Fitting a Minibinder to a Strand Edge of a Phosphorylase

A phenylalanine on a beta strand marks this site on a phosphorylase from Lactobacillaceae. Its backbone offers hydrogen bonds to a partner strand, while its ring forms a nonpolar surface beside a helix.

The target sequence is: MLDWLISYGVEQVLAFGNAGALIDLPENAMLISIRALRDEGTSFHYIKPGQFVDLQSAFLDQIEDILNELGQTYAEITTWTTDGFFRETPRKVKEFRQLGAAMVEMECAGMAACAQFRKIDFAPILFAADSLADVLHYDYRSWGAQAHRLGLGIGAQVLAKL

The 63-residue minibinder starts as: LPKFVILFMNQKPVDFDDDDDDDDDDDDDDDKVALVVDGSTGRIYRLRVTPQGNISITFLGTL

The structures and binding effects described here, however plausible, are computed and have not been measured.

The binder's first strand pairs with the backbone of target Q12, L14 and F16. Binder F4 lies against target L159 and L162 at one end, and binder M9 meets target E107 and M111 at the other. Each round mutates the running best, initially the starting design, and its mutations are kept only if it ranks higher.

Round 1 makes F4L, F8H and V14L, and predicted binding is weaker. Binder position 4 now pairs with target F16, while position 8 moves from there to target Q12. This exchange suggests that the strand has turned around, and that the original rings help set its direction.

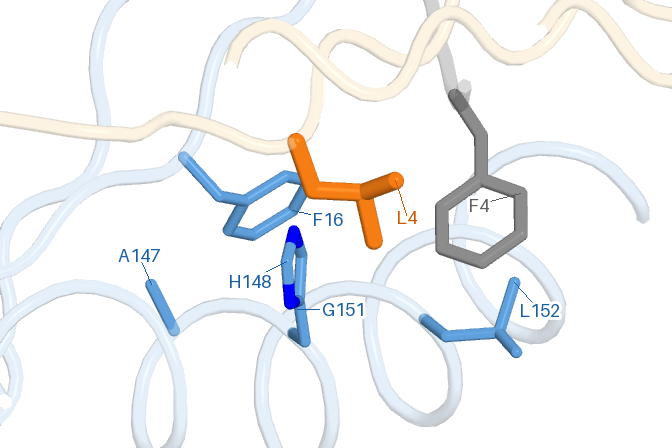
F4L near target F16, H148 and L152, with the old binder laid onto the new pose, the old side chain gray, the new one orange and target residues blue. In every panel, a dashed line is a polar contact in that particular model; some don't hold up in repeat predictions, and the text doesn't count them.

Round 2, with K3T and N10H, ranks lower. Binder K3 forms a salt bridge with target E11, which neutral threonine cannot supply. The pose changes, and T3 bonds to target E107, formerly the partner of binder N10.

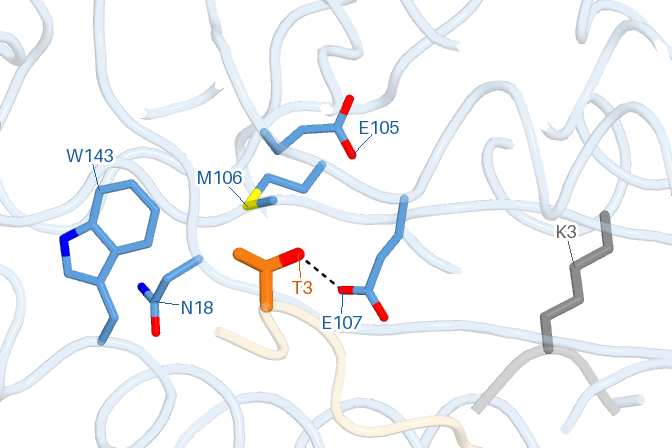
K3T near target N18 and E107, with the old binder overlaid on the new pose.

Round 3 introduces V5W and K12V, and computed binding goes down. Binder V5 rests against target V10, but the tryptophan settles by target F16, H148 and L152 in another pose, perhaps because its original place is too tight. Binder position 12 loses target Y140.

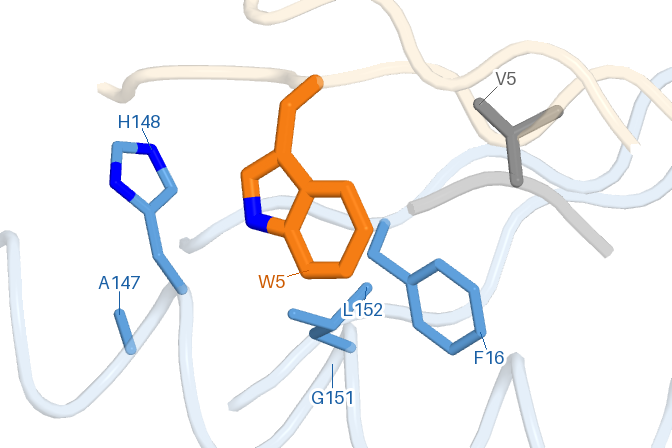
V5W near target F16, H148 and L152, with the old binder overlaid on the new pose.

Round 4 combines N10G, V14L and F16Y, leaving the ranking about the same. Glycine preserves the backbone hydrogen bond to target E107, which needs no side chain. Binder L14 and Y16 inherit the contacts with target H148 and L152, respectively.

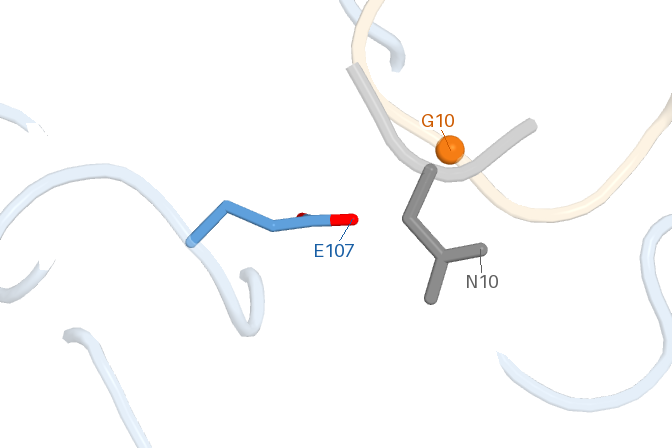
N10G beside target E107.

In round 5, the design with I6M and I44V is predicted to bind worse. In an altered pose, binder position 6 trades target F16 and G155 for A15, and position 44 leaves target W4. Branched isoleucine may support the strand better than flexible methionine.

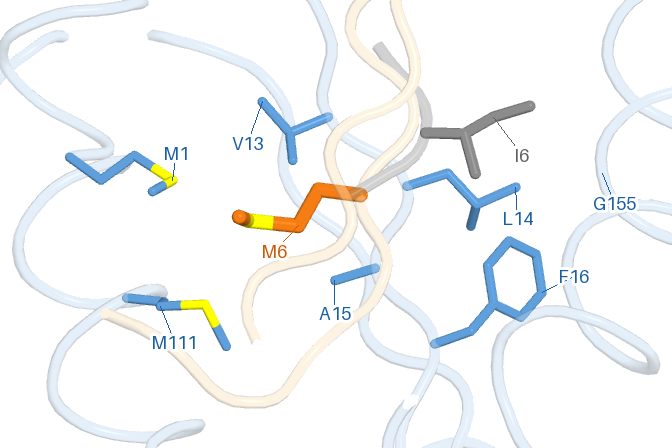
I6M with target A15, F16 and G155.

Round 6 pairs F4Y with K32N and ranks far lower. Tyrosine adds a hydroxyl to a ring lying among target leucines, and asparagine shortens a side chain that reaches the backbone of target L162. Either could matter, but the new complex is too uncertain for its contacts to be read.

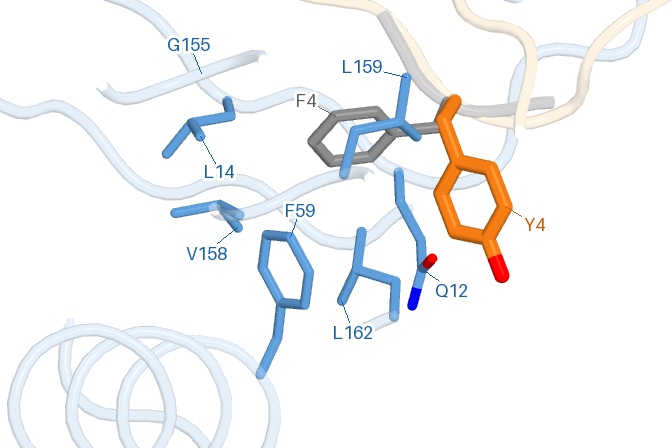
F4Y with target L14, F59, L159 and L162.

Round 7 brings N10K, K12R and V14L, which together are expected to hurt. The binder shifts, and these loop positions let go of target E107, Y140 and H148. Since V14L is tolerated in round 4, the other mutations are likelier causes.

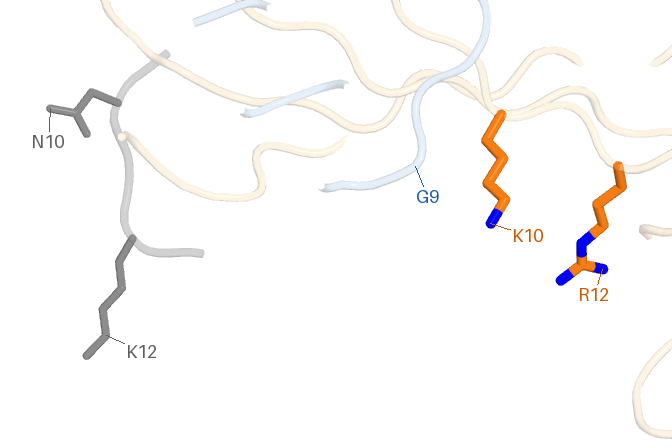
N10K and K12R with target G9, the old binder overlaid on the new pose.

Round 8 makes V5A and D27I, and predicted binding is stronger. Binder A5 keeps the strand's hydrogen bonds and touches target L5 as well as V10, possibly because a small side chain allows a closer approach. Binder position 27 has no lasting target contact before or after, though an indirect contribution remains possible. Both mutations enter the running best.

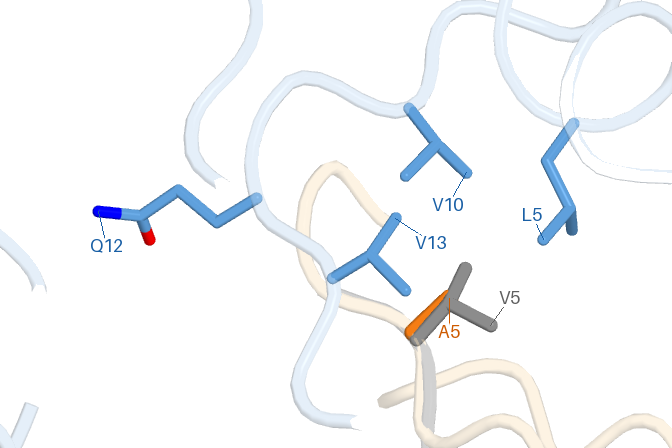
V5A beside target L5, V10, Q12 and V13.

With A5I, M9Y and V37Y in round 9, computed binding goes down sharply. Binder I5 adds target V13, Y9 adds target G17, and Y37 stays on target M1. However, binder L7 loses target M111 and binder N10 loses target E107. Extra bulk or a poorly accommodated hydroxyl may outweigh the added packing.

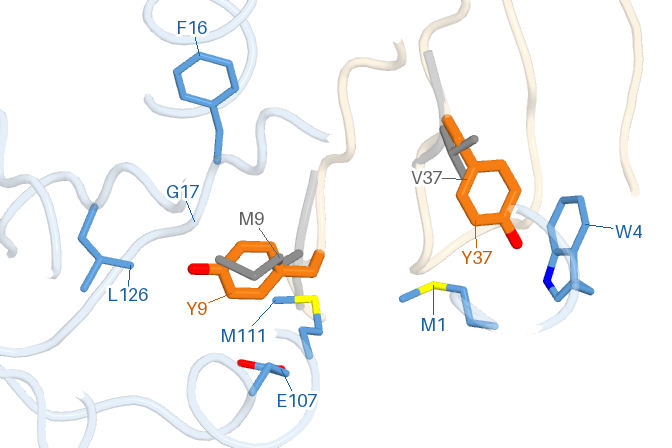
M9Y and V37Y with target M1, F16, G17 and M111.

Round 10 tries K3Y, I6W and N10H, and the design ranks far lower. The salt bridge to target E11 disappears, W6 moves to target H148 and L152, and H10 takes over the backbone pairing of binder K3. The strand again appears reversed.

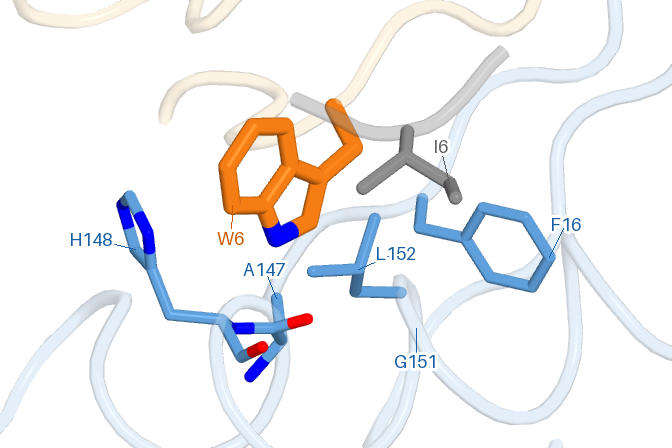
I6W near target F16, H148 and L152, with the old binder overlaid on the new pose.

Round 11 joins F4Y to L35E, and predicted binding is much weaker. Binder Y4 gains a hydrogen bond to the backbone of target G155, but E35 only grazes target Y8, where leucine makes nonpolar contact. Binder A5 also loses target L5. Both designs containing F4Y fare very poorly, which casts suspicion on the hydroxyl without isolating it.

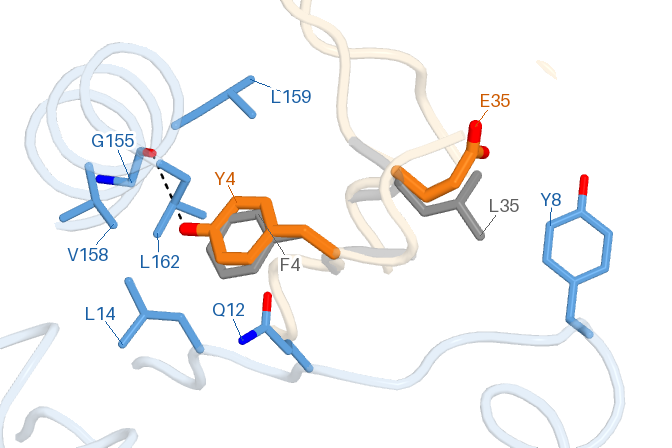
F4Y and L35E with target Y8, G155 and L159.

Round 12, with I44M and I55M, leaves computed binding about level. Binder position 44 loses target W4, and position 55 moves from target A156 to L152. These outlying contacts seem to tolerate some rearrangement.

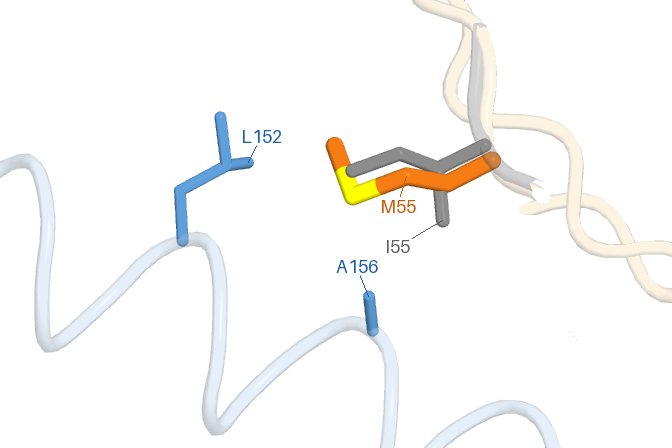
I55M beside target L152 and A156.

Round 13 makes N10G and Q11M, and the ranking hardly moves. Where binder Q11 touches target H148, methionine also reaches target F16, G17, N18 and A147. Glycine, meanwhile, nearly loses target E107, so a gain and a loss may cancel.

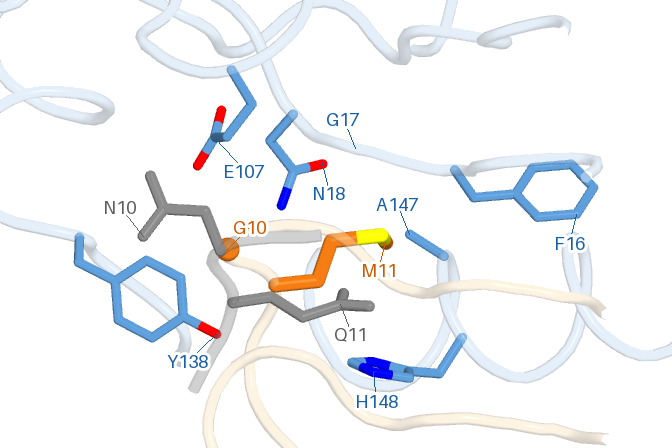
Q11M and N10G with target F16, N18, E107 and H148.

In round 14, F4N and K12I together are expected to hurt. Binder N4 retains target L159 but gives up target Q12, L14 and L162. Although I12 spreads from target Y140 to R141, W143 and G144, this apparently cannot offset placing a small polar group among leucines.

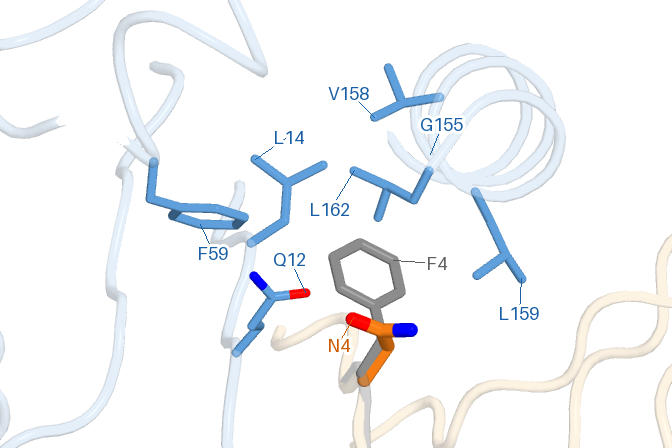
F4N with target Q12, L14, L159 and L162.

Round 15 introduces M9F and L35P, with little change in predicted binding. The ring keeps the methionine's partners and adds target G17, C108 and L126. Proline, generally a poor fit for strands, loses target Y8 and may mask a benefit.

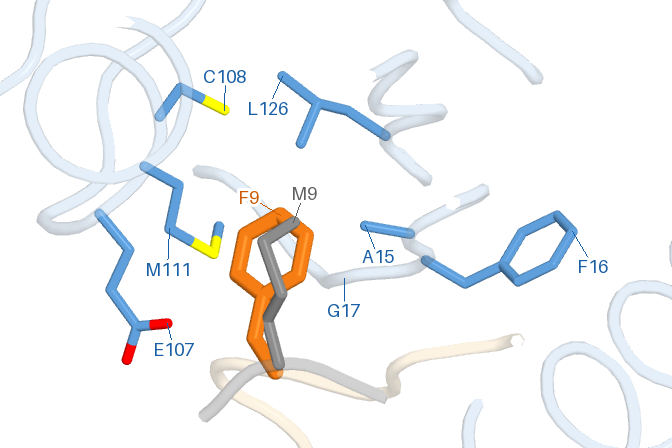
M9F among target F16, C108, M111 and L126.

Round 16 combines M9F with Q11M and ranks higher. Binder F9 again adds target G17 and L126, while M11 extends beyond target H148 to F16, G17, F127 and A147. Fuller nonpolar coverage around the target strand is a likely reason. Each mutation has appeared in a neutral round, so either they work together or their earlier companions obscure a gain. Both join the running best.

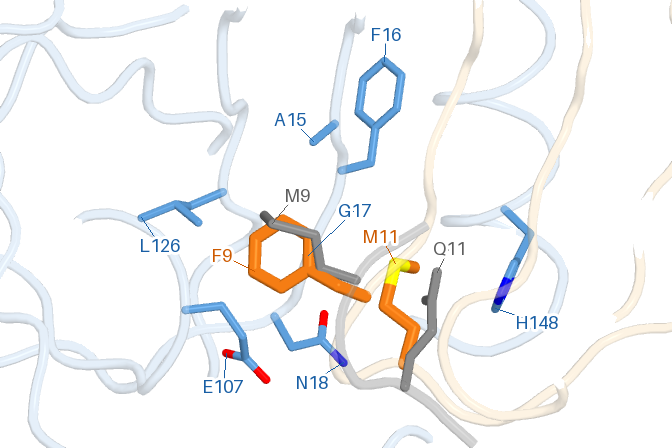
M9F and Q11M with target F16, G17, L126 and H148.

Round 17 brings L1G, V14Y and L63Q, and computed binding goes up. The larger Y14 keeps target H148 and reaches target A145 on the same helix. Binder Q63 gives up target M1 but hydrogen bonds to target W4, as a leucine side chain cannot, and G1 just brushes target Y8. All three are kept, and their contributions cannot be separated.

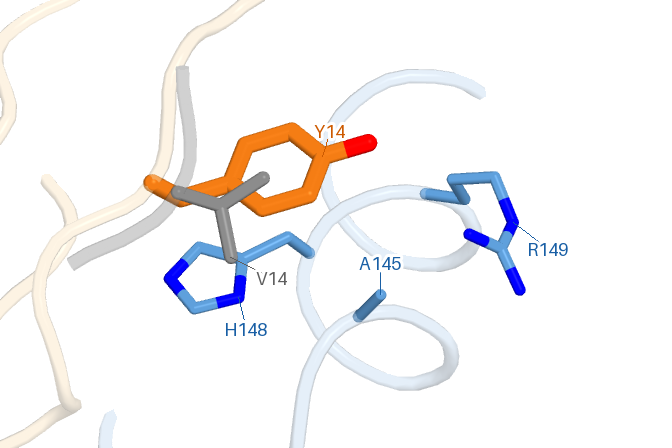
V14Y beside target A145, H148 and R149.

Round 18 makes N10G, D17E and G39A, and the design ranks about the same. Binder position 10 loses its hydrogen bond to the backbone of target N18, apparently at little cost. Binder positions 17 and 39 make no stable target contact in either form, and the running best stands.

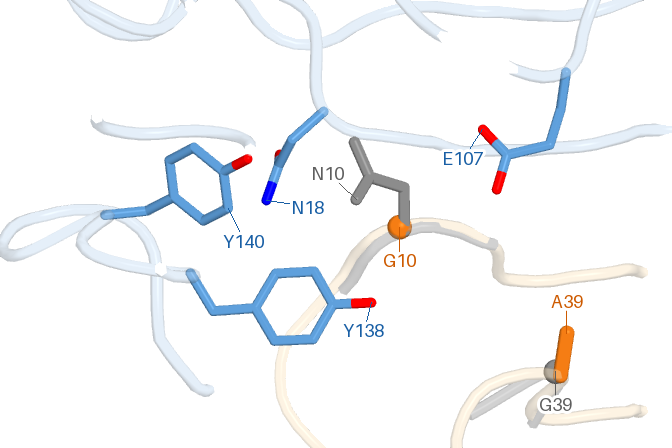
N10G and G39A with target N18, E107, Y138 and Y140.

The best design overall comes from round 17. It carries L1G, V5A, M9F, Q11M, V14Y, D27I and L63Q, has a confidently modelled interface, and is predicted to bind far better than the start.

Its sequence is: GPKFAILFFNMKPYDFDDDDDDDDDDIDDDDKVALVVDGSTGRIYRLRVTPQGNISITFLGTQ

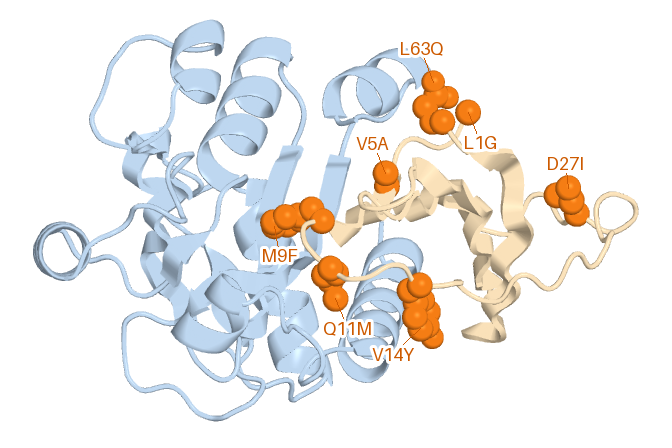
The final complex, with the target pale blue, the binder pale orange and side chains that differ from the start as orange spheres.

The predictions favor a binder strand paired with target Q12, L14 and F16, although each side-chain preference is inferred from mutations made in groups. At one end, they favor binder K3 opposite target E11, a phenylalanine at binder position 4 among the target's leucines, and a small residue at position 5 facing target L5 and V10. Binder I6 and F8 supply nonpolar cover for target F16. At the other end, they favor binder F9 and M11 together, reaching target L126 and F127. An aromatic residue at binder position 14 beside target H148 and a hydrogen-bonding partner for target W4 at position 63 may add to this.

The predictions disfavor designs with polar groups at binder position 4, more bulk at position 5, a negative charge at position 35, or replacements for K3, I6 or F8. Binder position 10 tolerates glycine, whereas histidine or lysine there appears only in lower-ranking designs with altered poses. Every design that settles into a different pose ranks lower, so the favored course is to add packing while preserving the strand pairing.